The target is SarZ, a bacterial helix-turn-helix transcriptional regulator. Its site here is a mostly helical surface that mixes nonpolar side chains with polar and charged ones.

Target sequence: MCFALYAASNTLTRTYRSLLEPLDLTYPQFVVMMALWEQDSVCITHLATCTKLGLPTMTPLLKRLEDKKLLKREASPADDRQKLIVLTTEGKALAVQGEAVTKEAFRQTGFQQSEAMQLLDLCHQMLKRMETDESL

Starting nanobody: QVQLQESGGGLVQPGGSLRLSCAASGSTSSISLMGWYRQVPGKERELVATINTKGIPLFADSARGRFTISRGNAKNTVYLQMNNLKPEDTAVYYCWSLTTGGGSSVTWGQGTQVTVSS

Computed backbone of the complex, before any changes:
Amino acid sequence: MCFALYAASNTLTRTYRSLLEPLDLTYPQFVVMMALWEQDSVCITHLATCTKLGLPTMTPLLKRLEDKKLLKREASPADDRQKLIVLTTEGKALAVQGEAVTKEAFRQTGFQQSEAMQLLDLCHQMLKRMETDESL
Amino acid sequence: QVQLQESGGGLVQPGGSLRLSCAASGSTSSISLMGWYRQVPGKERELVATINTKGIPLFADSARGRFTISRGNAKNTVYLQMNNLKPEDTAVYYCWSLTTGGGSSVTWGQGTQVTVSS
């Protein structure tokens, strides 16, 4: 199981690298963009949770996306000390192309939709169990 | 800045063909991707095809096998050859480009109507 999951993840990441090159995005950057396309205007800890990236990784990654003018940091109206991560007009505009990348990556897997749904469900179940069962 | 000019739309019978062209002008050296989206009234714009600077295409499922995309000389013009057109291909077709390298920027054309009607 562990090697198969590792090998599948690496193979999919290499597929995404090829598809993402014209967008000037790395795979981790794309994962952050996908999270923001689903829910914009969120704090960095929310993004870290959604993407499973640690804060030390997240901070420089967000700086690079900000330099690419895809997002910006804004003060939260609800809490001065909290910054929100917000898509720019350009960052929002890439969502349609991001969807095209995801669909093509899925096509290249050769999965039927039912197979992909089963895999997604199993992955979600594993992650939920590992996050809620910390007594190892 | 990039400006996009589309041409080649029109009315065609089912099973027919059309060729769309899009010429980019302005600051074109940083264009990393060009392509076509389409919009049916009442629906969101959807991808048709893109082509990168190396000439590698990406197609939506509805276009794969029937449409081809190519770049012209100097790589600032993109062509969409649409074959075996069906009534469901009726839409406004928009040229689209992405520039990178100094910040990402998306540009849309004004759109050209394609109508497939018996």
């Amino acid at each position: 199981m562990c090697f198969a999951l590792y090998a599948a993840s690496n193979t999919l990441t290499r597929t995404y690298r090829s598809l993402l090159e014209p967008l000037d995005l790395t795979y981790p950057q794309f994962v952050v963009m996908m999270a923001l396309w689903e829910q914009d205007s969120v704090c960095i800890t929310h993004l870290a949770t959604c993407t499973k990236l640690g804060l030390p990784t997240m901070t420089p990654l967000l700086k690079r996306l900000e330099d690419k003018k895809l997002l910006k940091r804004e003060a939260s109206p609800a809490d001065d000390r909290q910054k929100l991560i917000v898509l720019t007009t350009e960052g929002k505009a890439l969502a349609v192309q991001g969807e095209a990348v995801t669909k093509e990556a899925f096509r290249q897997t050769g999965f039927q939709q039912s197979e992909a749904m089963q895999l997604l469900d199993l992955c979600h179940q594993m992650l939920k169990r590992m996050e809620t069962d910390e007594s190892l | 800045q990039v400006q996009l000019q589309e041409s080649g739309g029109g009315l065609v019978q089912p099973g027919g063909s059309l060729r769309l062209s899009c010429a980019a002008s302005g600051s074109t050296s940083s264009i990393s991707l060009m392509g076509w989206y389409r919009q049916v009234p009442g629906k969101e714009r959807e991808l048709v095809a893109t082509i990168n600077t190396k000439g590698i295409p990406l197609f939506a499922d509805s276009a794969r096998g029937r449409f081809t995309i190519s770049r012209g000389n100097a790589k600032n013009t993109v062509y969409l050859q649409m074959n075996n057109l069906k009534p469901e291909d009726t839409a406004v077709y928009y040229c689209w480009s992405l520039t990178t390298g100094g910040g990402s920027s998306v540009t849309w054309g004004q759109g050209t109507q394609v109508t497939v009607s018996s």

All structures and binding outcomes here are computer predictions, not measurements.

At the start, binder S32, L33 and N52 gather around target P22, while binder L98 rests against target L23 and L94. Each design makes swaps in the working design, the best binder so far.

Does the S32V, L33V, S105G design gain or lose predicted affinity?

Result: It loses a great deal. Valine lacks the hydroxyl that binder S32 uses to hydrogen-bond to the target's P22 backbone, and it is shorter than binder L33, which reaches target P22 and Q97. S105G removes a side chain that grazes target E90. No reliable pose emerges, so these are only possible causes. The swaps are dropped.

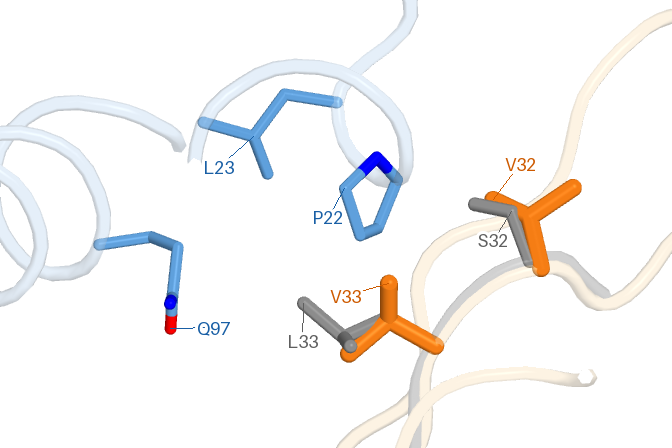
L33V and S32V are laid onto the earlier pose near target P22 and Q97, with old side chains gray, new ones orange and target residues blue. Throughout, dashed lines are the polar contacts of just the one model drawn; the text goes by what most predictions agree on, which may be fewer bonds.

Is T50H, T100Y, S104Y predicted to be better, worse or a tie?

Result: Far worse. Beforehand, binder T50 brushes target Q97, binder T100 meets target D24, and binder S104 lies against target L70 while pairing backbones with target K68. Rings may crowd these small residues' places, but the binder cannot be placed confidently. The starting design stays.

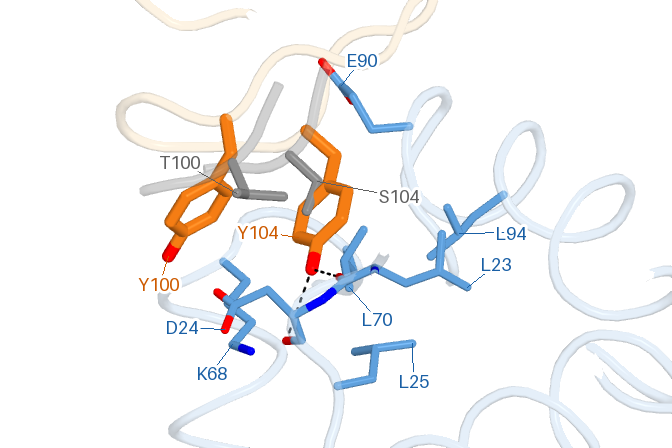
S104Y and T100Y appear with target D24, K68 and L70.

How does predicted binding shift, if at all, with L58I, L98M and S104A?

Result: Sharply downward, so none is kept. In the working design, binder L58 touches target A100 and E104. Isoleucine branches differently, methionine makes the side chain facing target L23 and L94 more flexible, and alanine removes a hydroxyl near target L70. With no trustworthy pose, contacts cannot explain why such mild swaps cost so much.

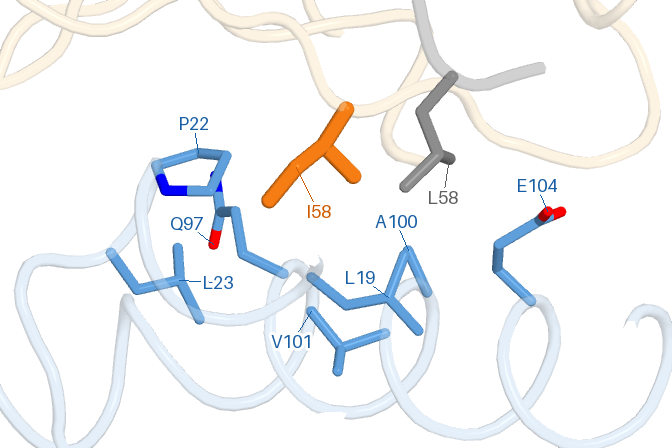
L58I is shown with target Q97, A100 and E104.

Is L98T, G102N, S105I expected to bind more strongly or more weakly than the working design?

Result: Much more weakly, with no dependable pose, and it is set aside. Short, polar threonine may cover target L23 and L94 poorly. The other swaps add bulk where the binder only skims target K69 and E90, and could also contribute.

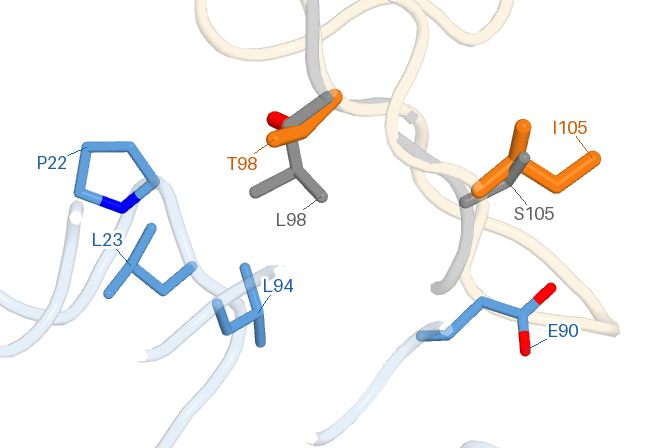
L98T and S105I are overlaid on the earlier pose beside target L23, E90 and L94.

Do S32N, L33W and N52L raise or lower modelled affinity?

Result: They lower it greatly and are dropped. All three original residues touch target P22. Tryptophan adds considerable bulk there and leucine removes a polar amide, which may spoil the fit, though the new arrangement is uncertain.

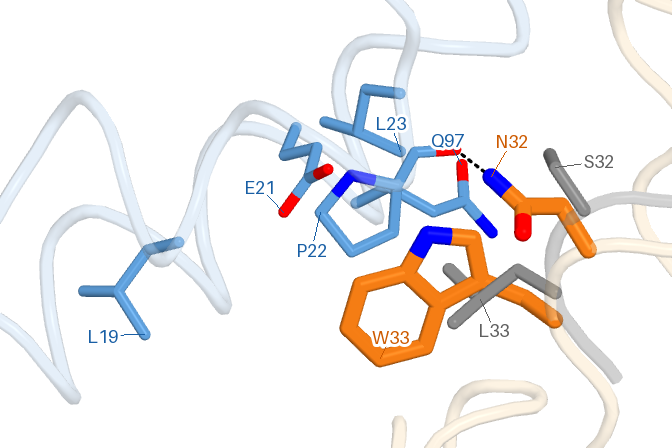
L33W and S32N appear near target P22 and Q97.

Which prediction fits S32R, L58M, T100R: better, worse or tie?

Result: Worse. The pose shifts. Binder R32 trades target P22 for a salt bridge to target E90 and a hydrogen bond to the K68 backbone. Binder M58 moves onto target P22, L23 and Q97, while binder R100 leaves target D24 and only grazes E90. The gains perhaps fail to offset binder L33 losing target P22 and Q97, and binder L98 losing target L23. Nothing carries forward.

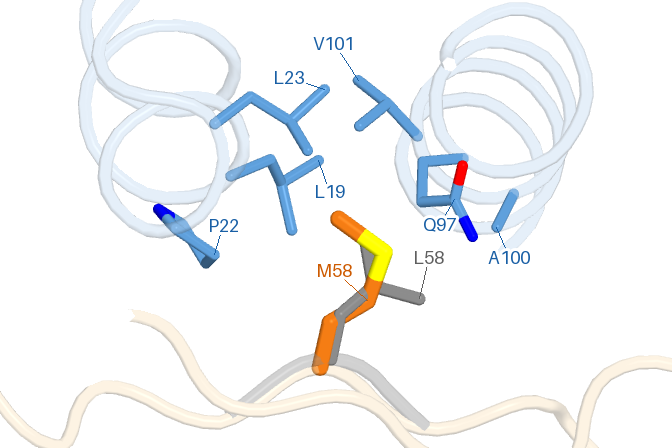
L58M is shown near target P22, L23 and Q97, with the old binder laid onto the new pose.

Which way, if any, do T50Y, L98T and V106F move predicted binding?

Result: Far downward, leaving the working design unchanged. Rings replace smaller side chains beside target Q97 and A93, and the leucine facing target L23 and L94 again becomes threonine. Crowding and lost nonpolar contact are both plausible, but there is no firm pose to check.

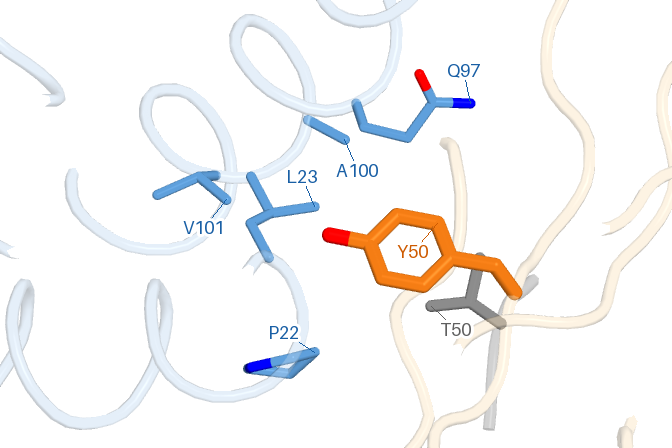
T50Y appears with target Q97, A100 and V101.

Do S32L, L33E and G103K make a stronger or a weaker predicted binder?

Result: A weaker one, which is not kept. The binder adopts a different pose. Its positions 32 and 33 leave target P22, the leucine meeting target P28 and the glutamate forming a salt bridge with target R64. Binder K103 finds no steady partner, where glycine brushed target D67, K68 and K69. A charge at 33 may suit the original, partly nonpolar patch poorly.

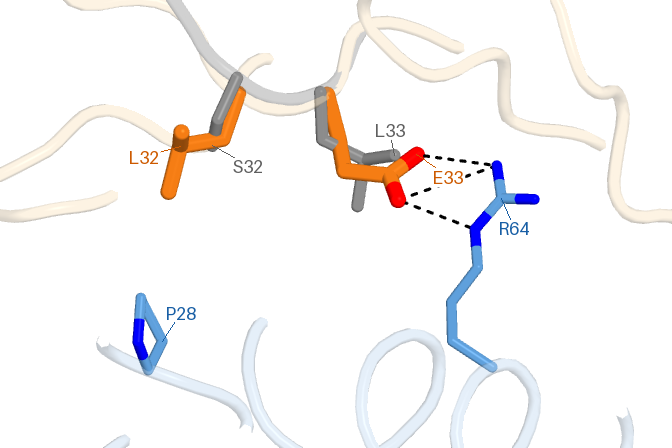
L33E and S32L are shown by target P28 and R64, with the old binder laid onto the new pose.

Does the K54N, W96H, S104F design gain or lose computed affinity?

Result: It loses heavily and is discarded. Binder K54 has no steady contact to give up, but histidine offers less surface than binder W96 does against target Q97, and phenylalanine may crowd the target loop at L70. Without a convincing pose, the cause stays open.

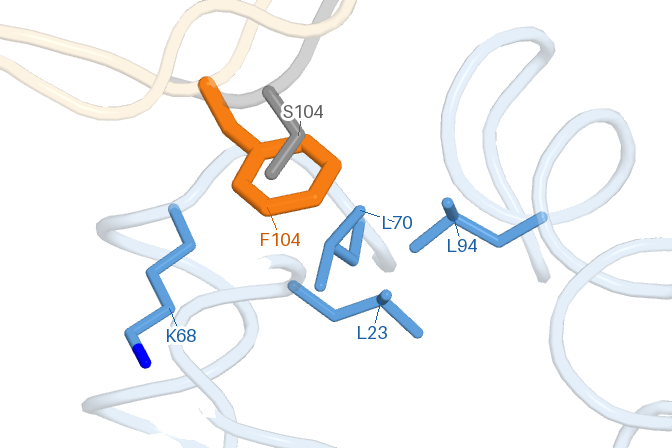
S104F appears with target K68, L70 and L94.

Is T99S, T100I, G102S modelled as better, worse or tied?

Result: Better. The pose shifts, and binder position 100 leaves target D24 to lie against K69 and E90, whose carbon stems may suit isoleucine. Binder S99 now grazes target E90, while binder S102 loses glycine's light touch on target K69.

Elsewhere, binder L47 and T50 settle against target V96 and Q97 respectively, and binder N52 gains a hydrogen bond to the target's E21 backbone. Binder S32 and L33 lose their close contact with target P22. No single swap can take the credit, and all three enter the working design.

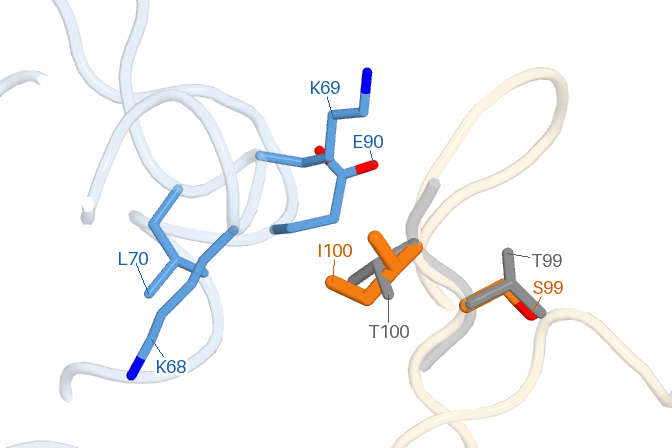
T100I and T99S are shown by target K69 and E90, with the old binder laid onto the new pose.

How does predicted binding respond to I56S, L58I and I100F?

Result: It falls steeply. Binder S56 hydrogen-bonds to target E21, which isoleucine simply leaned on, and binder I58 adds target L23 to its position's contacts with P22 and Q97. Binder F100 keeps target E90 but exchanges K69 for L70, and the backbone of binder G101 loses its hydrogen bond to target E90. The larger ring may displace this part of CDR3. The working design stands.

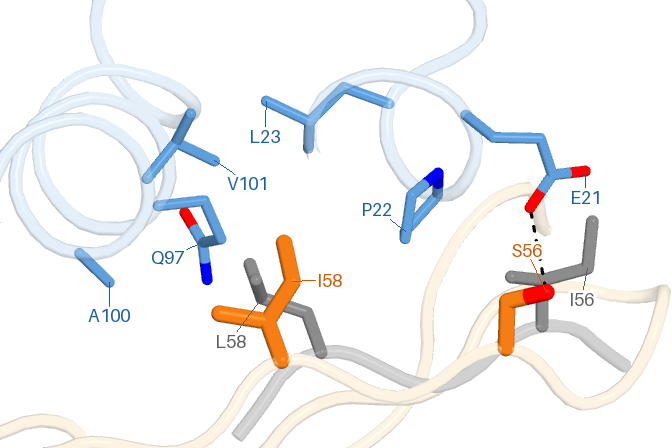
L58I and I56S appear with target E21, P22, L23 and Q97.

Is I56Y, P57A, G101S predicted to be a stronger or a weaker binder?

Result: Much weaker, and it is dropped. Tyrosine enlarges the side chain against target E21 and P22, while alanine replaces a rigid proline that skims P22. Serine may restrict the backbone shape that lets binder G101 bond to target E90. These remain guesses, since the pose is unreliable.

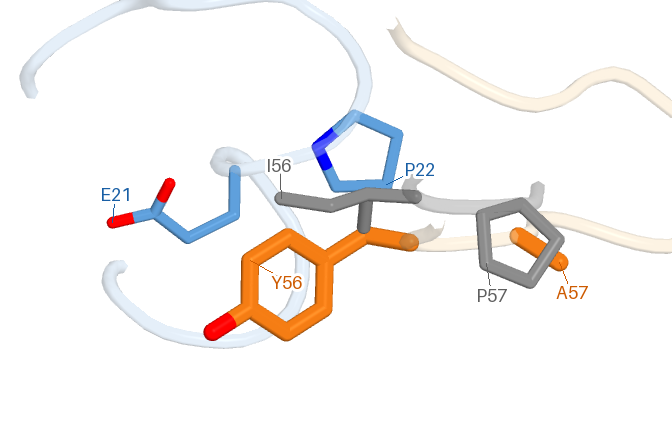
I56Y and P57A are shown beside target E21 and P22.

Is modelled affinity gained or lost with N52I, F59W and S105N?

Result: Lost, by a wide margin. Isoleucine cannot reproduce the side-chain hydrogen bonds from binder N52 to the target's E21 and P22 backbone. Asparagine may fit poorly where binder S105 touches target T89 and bonds to E90, and tryptophan adds bulk near target A100. No clear pose separates these possibilities, and none of the swaps stays.

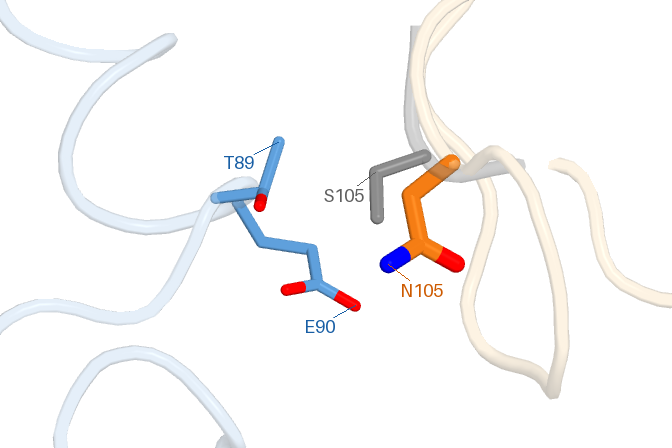
S105N is overlaid on the earlier pose beside target T89 and E90.

Better, worse or tie: what is predicted for L33I, L58D, S105T?

Result: Far worse, with uncertain placement, so it is set aside. Aspartate brings charge to where binder L58 lies against target P22 and Q97, probably a costly place to shed water. The other swaps add branching near the backbone, beside target L23 and E90, and may share the blame.

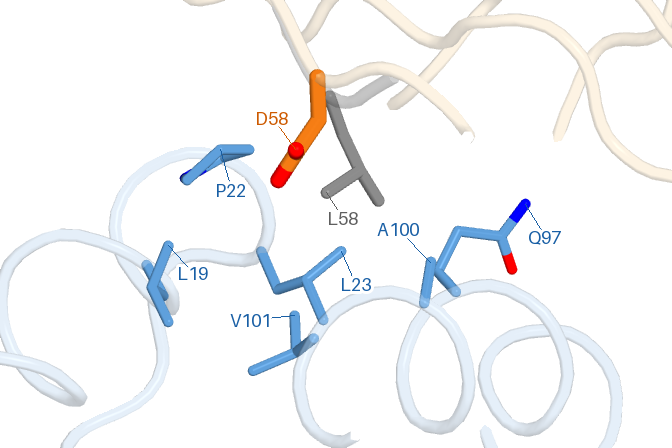
L58D is overlaid on the earlier pose near target P22, L23 and Q97.

How does computed binding shift, if at all, with I56S, L58I and S104D?

Result: Upward, and all three are kept. Binder S56 again hydrogen-bonds to target E21 while touching P22, and binder I58 again adds target L23. Binder N52 loses its bond to the target's E21 backbone. Neither serine nor aspartate at binder position 104 has a steady contact, so contacts do not explain its role. The same I56S and L58I pair fares badly alongside I100F, suggesting that phenylalanine hurts, aspartate helps, or both.

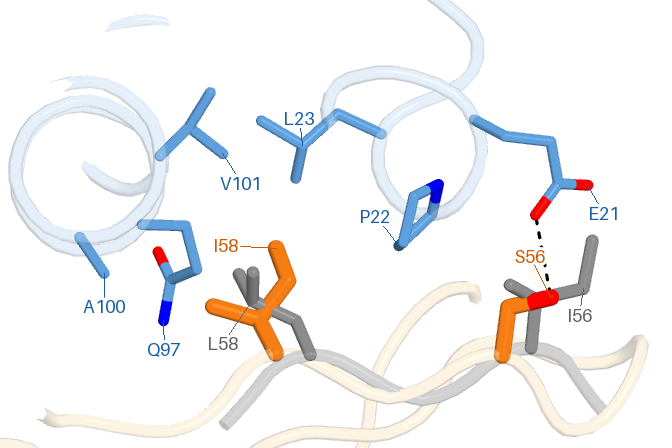
L58I and I56S are shown with target E21, P22, L23 and Q97.

The best design overall carries I56S, L58I, T99S, T100I, G102S and S104D. It is predicted to bind far better than the start, with moderate confidence in its interface.

Final sequence: QVQLQESGGGLVQPGGSLRLSCAASGSTSSISLMGWYRQVPGKERELVATINTKGSPIFADSARGRFTISRGNAKNTVYLQMNNLKPEDTAVYYCWSLSIGSGDSVTWGQGTQVTVSS

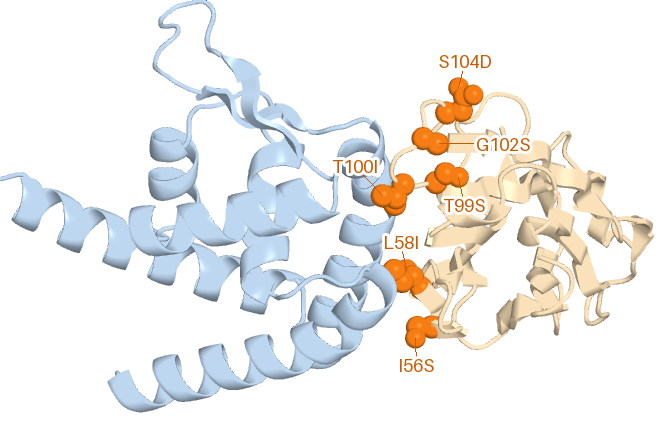
The whole final complex shows the target in pale blue and the binder in pale orange, with side chains that differ from the start as orange spheres.

Around target E21, P22 and L23, the predictions favor small hydrogen-bonding side chains, binder N52 and S56, beside a branched nonpolar one, I58. Around target E90, they favor aliphatic binder L98 and I100, with hydrogen bonds from the binder's G101 backbone and S105. Binder Y37, L47 and T50 cover target V96 and Q97, and binder R64 forms a salt bridge with target E104, although it sits near the like charge of target R107.

The predictions disfavor designs that add aromatic bulk to CDR3, shorten binder L98, charge binder position 58 or remove the amide at binder N52. Because the swaps come in groups, each of these cautions is an inference.